# Reading a minibinder interface on the helicase mrh4

Our target is the ATP-binding domain of mrh4, a mitochondrial ATP-dependent RNA helicase from Emericella nidulans.

Target sequence: DDDEPQYEQYLLAAETGSGKTLAYLIPVIDAIKRQEIQEKEMEKKEEERKVREREENKKNQAFDLEPEIPPPSNAGRPRAIILVPTAELVAQVGAKLKAFAHTVKFRSGIISSNLTPRRIKSTLFNPAGIDILVSTPHLLASIAKTDPYVLSRVSHLVLDEADSLMDRSFLPISTEVISKAAPSLQKLIFCSATIPRSLDSQLRKLYPDIWRL

We begin with this 74-residue minibinder: QLVLRARRRDPENPENTITVYVDAQGDGSYVVHPSERDKNGRVLEVRYGRTRDLDRLIRALRRKGYRVRILALQ

The two are predicted to dock like this:
């Protein structure tokens, strides 16, 4: 009970193609737009914001913490992250996101090790903020070692190609990213065209209550 | 690296759960994220803090009624 993740976990098992990607992109985009509306409502309730700030300081004092106030801007703190195992897949998912941006307004970006450090920095730390980030897991984990807040606003985390991302070579880094997102995480989504025995075994071990869609 | 997790019900809102995540940094400090969720698991608030004294933090958490689970020794 106390050891269970408090975020929902889902497994999307579907044949390859755009239908699989759309199955997770649409709910993620919808959730992000709802968060945007809720945040605007909170900004208009300035008195409640001031009360929350006083309580946050009291709670930090109770733990002998050095508060990090104010929280950082939206730069470098995506609401949703899509992990894929290769730079080629990062580009493919990124292109699908850009196609949605013609219809629904949100900021997306991609990072991968084949991009320059300057381009990665400008994408992730864009002053206008970032809503949905597509990344490989090793690069994201490396960034998180030097910026501990990059995963602090993630509400939706998708592991696409989960049979790859949960294999022995990726498993340690994938679980590291999940654990760093856990404080803000609402939904963890594994997406895979196939569910080999090794993936099924890992998911039963780590997430016995996972919803298989 | 996540080194511990601590959990309790919020005494002022008993339907809510507070989970404190503690992540060791390479420089001897710990990033601390208290996260509050409602009875349905929806995130209400995530706070941000740091400490260099993990033992003092653990004692404070236990005094306040948190169940502390050590995940890694550092």
């Amino acid at each position: 009970d106390d050891d269970e993740p408090q975020y929902e976990q889902y497994l999307l098992a579907a044949e390859t193609g755009s239908g699989k990607t759309l199955a997770y992109l649409i709910p993620v985009i919808d959730a992000i737009k709802r968060q945007e509306i809720q945040e605007k409502e909170m900004e208009k309730k300035e008195e409640e914001r001031k009360v929350r700030e006083r309580e946050e300081n009291k709670k930090n004092q109770a733990f002998d913490l050095e508060p990090e106030i104010p929280p950082p801007s939206n730069a470098g703190r995506p609401r949703a992250i899509i992990l894929v195992p290769t730079a080629e897949l990062v580009a493919q998912v990124g292109a699908k996101l850009k196609a949605f941006a013609h219809t629904v307004k949100f900021r997306s970006g991609i990072i991968s090790s084949n991009l320059t450090p300057r381009r990665i920095k400008s994408t992730l730390f864009n002053p206008a903020g970032i809503d949905i980030l597509v990344s490989t897991p090793h690069l994201l984990a490396s960034i998180a070692k030097t910026d501990p807040y990059v995963l602090s606003r993630v509400s939706h985390l998708v592991l696409d190609e989960a049979d790859s991302l949960m294999d022995r070579s990726f498993l340690p880094i994938s679980t590291e990213v999940i654990s760093k997102a856990a404080p803000s995480l609402q939904k963890l989504i594994f997406c895979s065209a196939t569910i080999p025995r090794s993936l099924d075994s890992q998911l039963r071990k780590l997430y016995p209550d996972i919803w298989r869609l | 690296q996540l080194v511990l997790r601590a959990r309790r019900r919020d005494p002022e809102n008993p339907e809510n759960t507070i989970t404190v995540y503690v992540d060791a940094q390479g420089d001897g400090s710990y990033v601390v994220h208290p996260s509050e969720r409602d009875k349905n698991g929806r995130v209400l608030e995530v706070r941000y803090g740091r400490t260099r004294d993990l033992d003092r933090l653990i004692r404070a958490l236990r005094r306040k009624g948190y169940r502390v689970r050590i995940l890694a020794l550092q």

The site on the target includes an acidic N-terminal tail, a long loop from K59 to P72, a patch around R77 and Y149, and a helical stretch from S179 to S184. All structures and binding effects here are calculated, and only experiments could confirm them. We compare each variant with the reference, meaning the best design so far.

## Variant 1

We first try L2->V, E36->D and L57->A. Binder L2 grazes target S179, binder E36 has no steady partner, and helix residue L57 rests on target F63. The combination is predicted to be very damaging. No reliable pose emerges. Alanine may leave F63 poorly covered, but we cannot separate the changes.

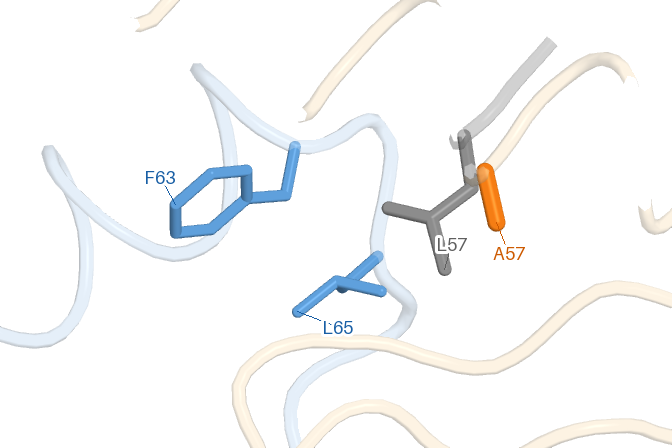
L57->A is overlaid on the reference pose near target F63 and L65, with the old side chain gray, the new one orange and target residues blue. Dashes in these pictures mark polar contacts in a single prediction; only those that persist from model to model count as bonds in the text.

## Variant 2

Next come Y48->M and R50->K. The binder's loop tyrosine lies against target P71 and Y149 and hydrogen-bonds to R77, while its arginine pairs backbones with target E66. This is predicted to be severely damaging, leaving the placement uncertain. Lysine could keep a backbone bond, so suspicion falls on losing the tyrosine's ring and hydroxyl.

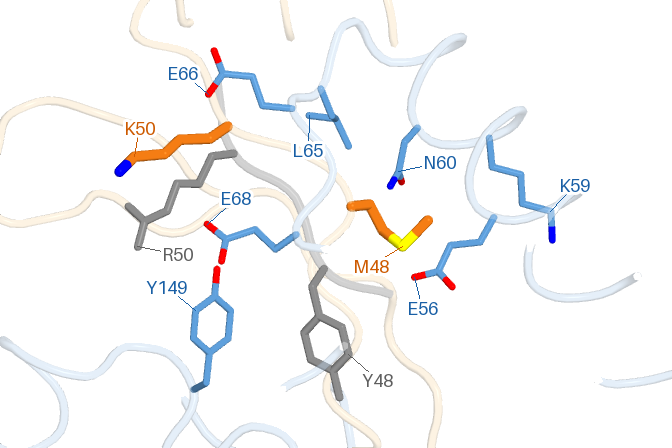
Y48->M and R50->K are overlaid on the reference pose near target E66, E68 and Y149.

## Variant 3

Now take R37->H and R50->M. Binder R37, on strand 3, touches target Q6 and hydrogen-bonds to the backbone of A182 and L185; binder R50 bonds to target E66. The prediction is a very damaging effect, with no dependable pose. Histidine may be too short for R37's bonds, though either change could be responsible.

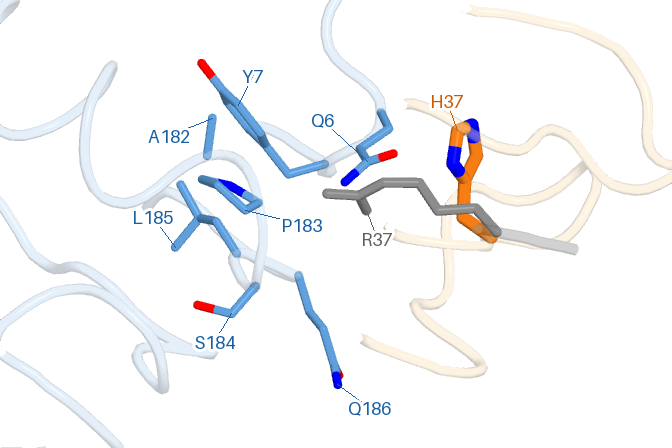
R37->H appears with target Q6, A182 and L185.

## Variant 4

R69->E alters a strand 6 residue that forms a salt bridge with target D3. This alone is predicted to be highly damaging. We get no trustworthy pose, but the acidic tail would probably repel the new carboxylate.

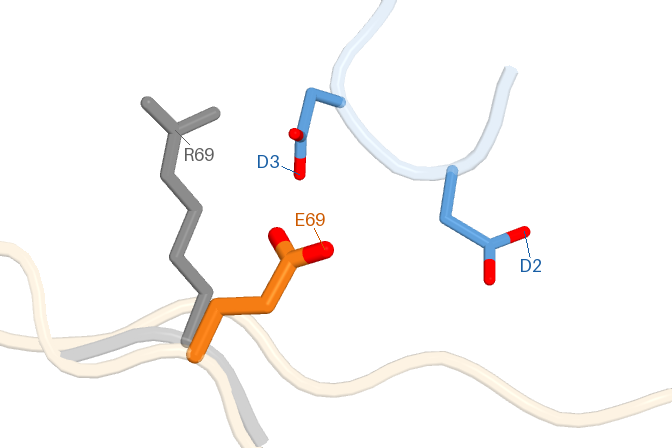
R69->E is overlaid on the reference pose beside target D2 and D3.

## Variant 5

Here we pair E36->K, at a strand 3 position without steady contacts, with K64->R, where the binder's helix touches target A62. The pair is predicted to be advantageous and becomes the reference.

The new lysine packs against target F63, and the arginine meets target L65 and hydrogen-bonds to the backbone of Q61 and D64. Target F63 also trades binder L57, L61 and Y66 for I18 and R47. The loop may sit better this way, through either change or both.

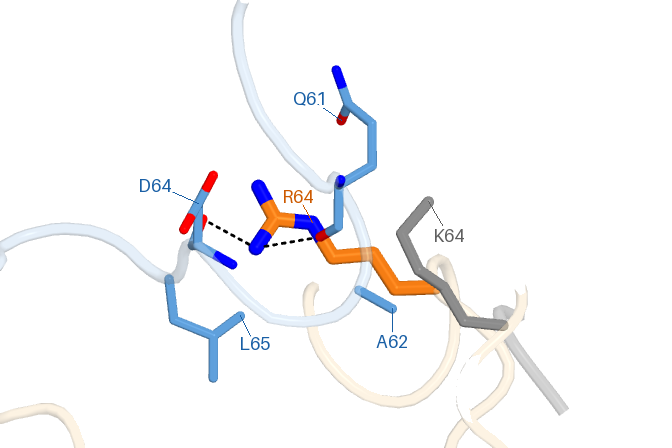
K64->R is shown with target Q61, A62, D64 and L65.

## Variant 6

Consider Q1->F, D10->S and R50->L. The old residues respectively graze target K180, graze N60 and pack against I69. Together the changes are predicted to be very damaging. The first two positions now lack steady partners, and the leucine only brushes target E66 and E68. Binder D23 and R47 also lose salt bridges. Removing a positive charge near the target's glutamates may contribute.

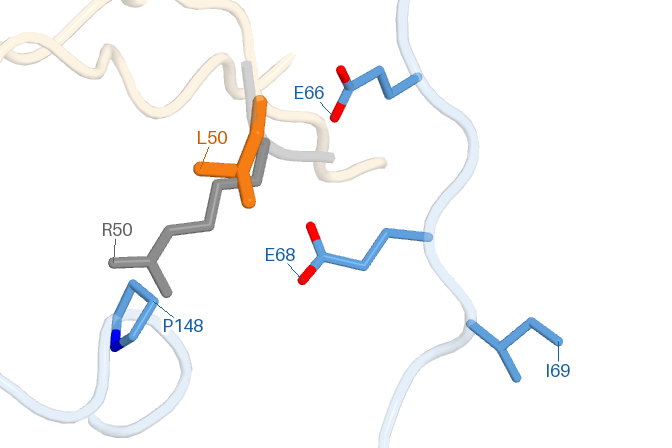
R50->L is shown near target E66, E68 and I69.

## Variant 7

P11->L replaces a loop proline resting on target A62. It is predicted to be strongly damaging. Leucine finds no steady contact, the binder shifts, and its I18, P34 and K36 leave target F63. Proline's rigidity plausibly holds the binder's loop in a useful shape.

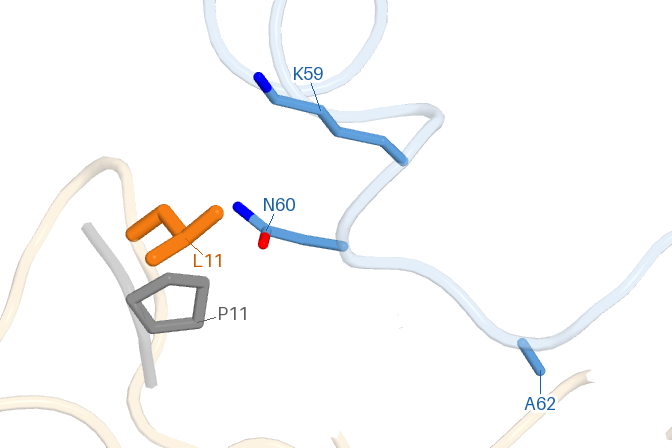
P11->L appears beside target K59, N60 and A62.

## Variant 8

We turn to Y21->L, V43->E and G49->Y. The strand 2 tyrosine covers target A182 and P183, the loop valine touches target S184, and the strand 5 glycine skims target P67 to I69 and Y149. The set is predicted to be very damaging, and no clear pose results. Lost packing or crowding where glycine stood could explain it.

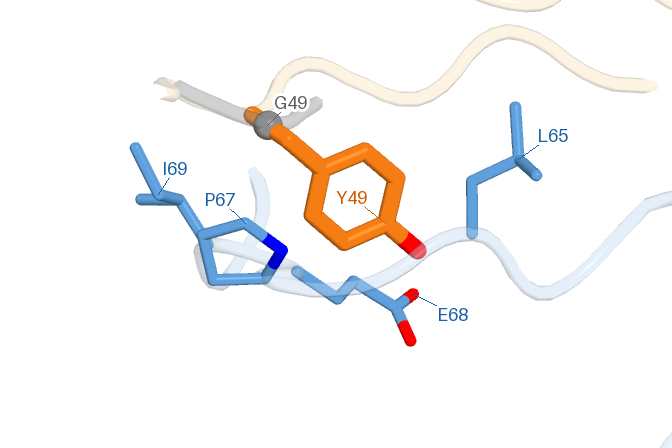
G49->Y is overlaid on the reference pose near target L65, P67, E68 and I69.

## Variant 9

D23->F exchanges a strand 2 aspartate that forms a salt bridge with target K180. The change is predicted to be advantageous, and we carry it forward. The ring lies against target S179, K180 and P183, while binder R47 gains a salt bridge to target E68 and binder Y48 reaches target I69. Covering this helical surface probably outweighs an ion pair that competes with water.

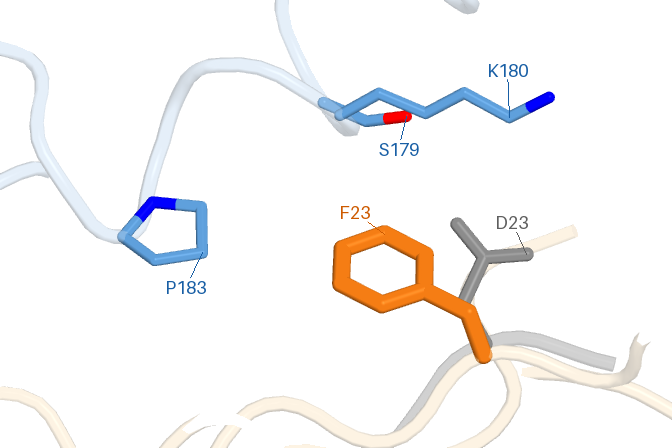
D23->F is shown against target S179, K180 and P183.

## Variant 10

What about R64->K? This helix arginine bonds to the backbone of target Q61 and D64 and touches L65. Lysine is predicted to be tolerated, with essentially no difference, so the reference stands. It keeps the target Q61 and L65 contacts, which may suffice. That hints that E36->K mattered more in variant 5.

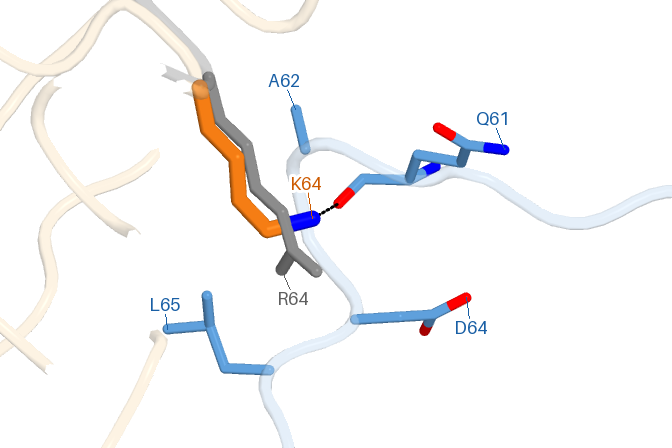
R64->K appears with target Q61, D64 and L65.

## Variant 11

Now R64->E replaces the same arginine, alongside P34->A, whose strand 3 proline touches target F63. The pair is predicted to be tolerated, about level with the reference, which we keep. Neither new residue has a steady partner, and binder R5, P11 and E12 lose contacts too. The contacts do not explain why this costs so little.

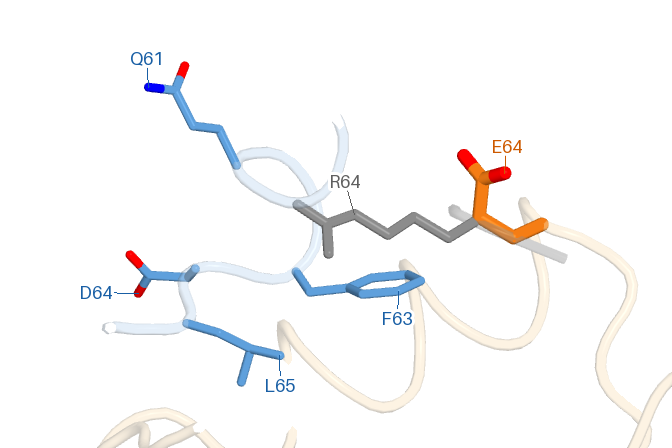
R64->E is shown near target Q61, F63, D64 and L65.

## Variant 12

Next we combine Q1->M, V32->Y and R64->K. The glutamine grazes target K180, the strand 3 valine has no steady contact, and the arginine holds target Q61, D64 and L65. This variant is predicted to be advantageous, and all three changes enter the reference.

The tyrosine packs against target L65 and hydrogen-bonds to the backbone of E66 and P67. Methionine still only grazes target K180, and lysine behaves as it did alone. The tyrosine is therefore the likeliest contributor, though it is not tested separately.

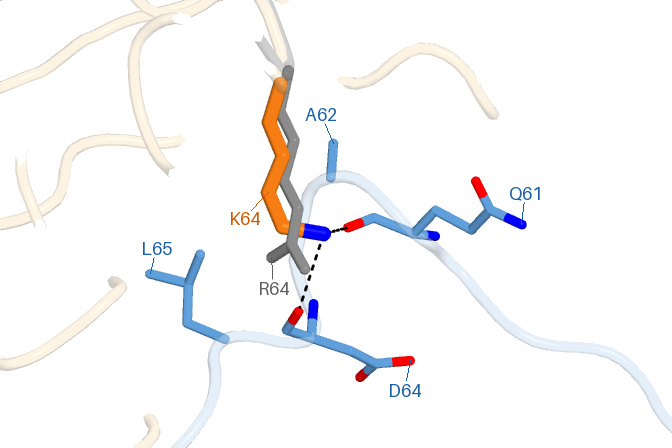
R64->K is drawn beside target Q61, A62, D64 and L65.

## Variant 13

R37->Y changes only the arginine that reaches target Q6 and the backbone of A182 and L185. It is predicted to be severely damaging, with no convincing pose. A rigid ring with one hydroxyl probably cannot replace arginine's spread of hydrogen-bond donors.

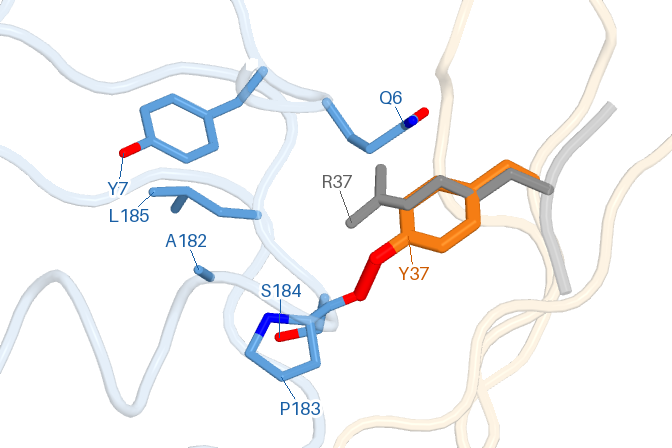
R37->Y appears among target Q6, A182 and L185.

## Variant 14

We now make R37->E at that same position, with T51->V on strand 5, where threonine has no steady partner. The predicted effect is again very damaging, and the placement is unresolved. Glutamate's carboxylate cannot donate hydrogen bonds to backbone carbonyls, which fits a need for arginine, although the valine may contribute.

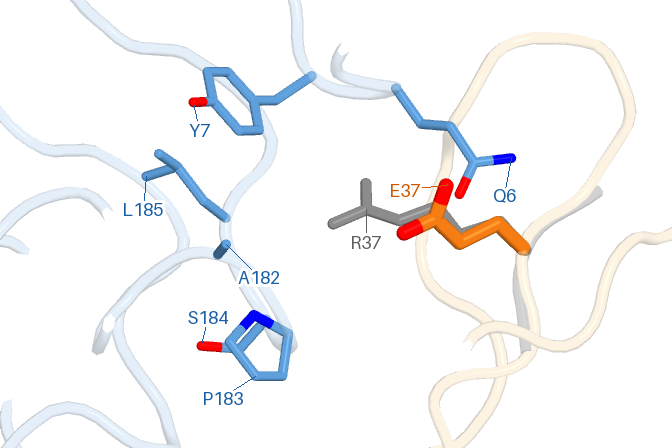
R37->E is overlaid on the reference pose near target Q6, A182 and L185.

## Variant 15

Take S35->K, Y48->H and K64->G. The strand 3 serine bonds to the backbone of target P183. The tyrosine contacts target I69, P71, P72, R77 and Y149, and the lysine meets target Q61 and L65. This set is predicted to be highly damaging and gives no reliable pose. Crowding at the serine's site, a smaller ring and a helix loosened by glycine are all possible causes.

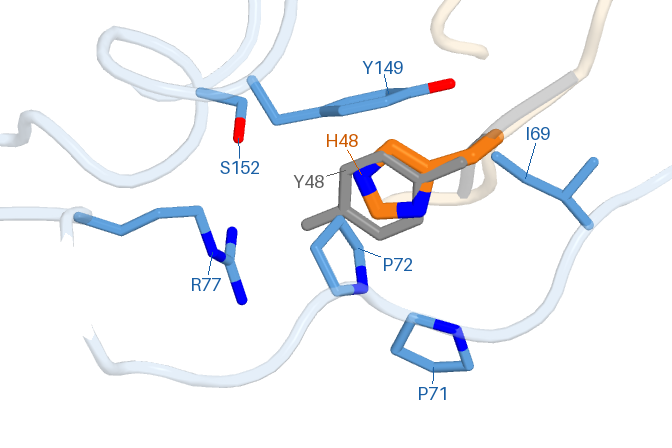
Y48->H is overlaid on the reference pose near target I69, P71, R77 and Y149.

## Variant 16

Here we have E45->V, R47->W and G49->Y. The glutamate and arginine both touch target F63, the arginine also pairs with target D64, and the glycine skims target P67 to I69. The result is predicted to be very damaging.

The binder shifts: valine grazes target M42, tryptophan meets target E46 and K50, and tyrosine bonds to target K50 and E66. Binder P11, E12 and V20 lose their hold on the long loop, suggesting that the bulky rings find partners at the expense of a better fit.

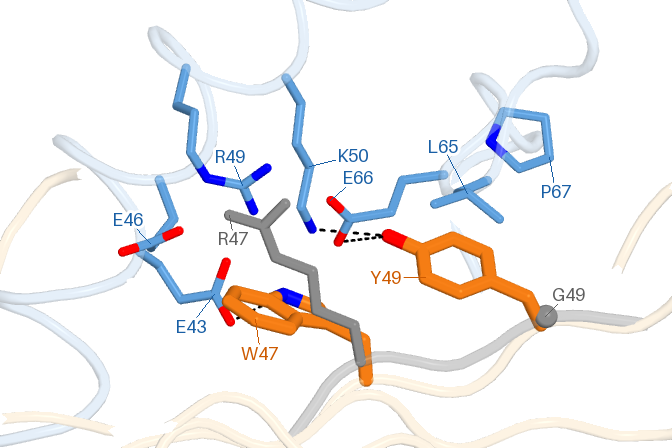
R47->W and G49->Y appear near target E46, K50, E66 and P67, with the reference binder overlaid on the new pose.

## Variant 17

Now consider R5->K, F23->Y and E45->L, all on strands. The arginine pairs with target D3, the phenylalanine covers target S179, K180 and P183, and the glutamate touches target F63. The trio is predicted to be strongly damaging. Without a credible pose the cause stays open, though lysine's shorter reach or a poorly accommodated hydroxyl could matter.

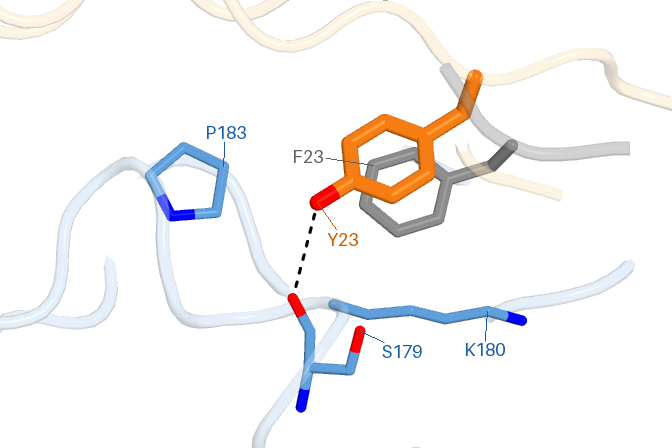
F23->Y is shown with target S179, K180 and P183.

## What this target wants

The best design is variant 12, predicted to bind far better than the start. It carries Q1->M, D23->F, V32->Y and E36->K, with binder position 64 back at lysine.

Final sequence: MLVLRARRRDPENPENTITVYVFAQGDGSYVYHPSKRDKNGRVLEVRYGRTRDLDRLIRALRRKGYRVRILALQ

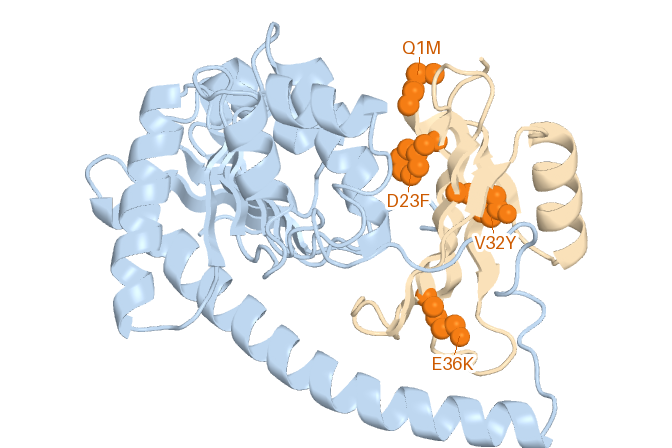
The final complex shows the target in pale blue, the binder in pale orange and side chains that differ from the start as orange spheres.

Around the target's helical stretch, the predictions favor phenylalanine at binder position 23 for packing and arginine at 37 for backbone hydrogen bonds. They favor a positive charge at binder 69, facing the acidic tail, and proline at binder 11, facing the long loop. Single changes support each of these choices.

With less certainty, because the changes come in groups, they favor tyrosines at binder 32 and 48, which both pack and hydrogen-bond, and lysine at 36 against target F63. Binder Y21 and S35 appear worth keeping against target P183, whereas binder position 64 is comparatively forgiving.

The predictions argue against an acidic side chain facing the tail and against replacing binder R37 or P11. They also suggest caution about bulk at binder G49 or replacing binder R50, since every combination that does either fares much worse.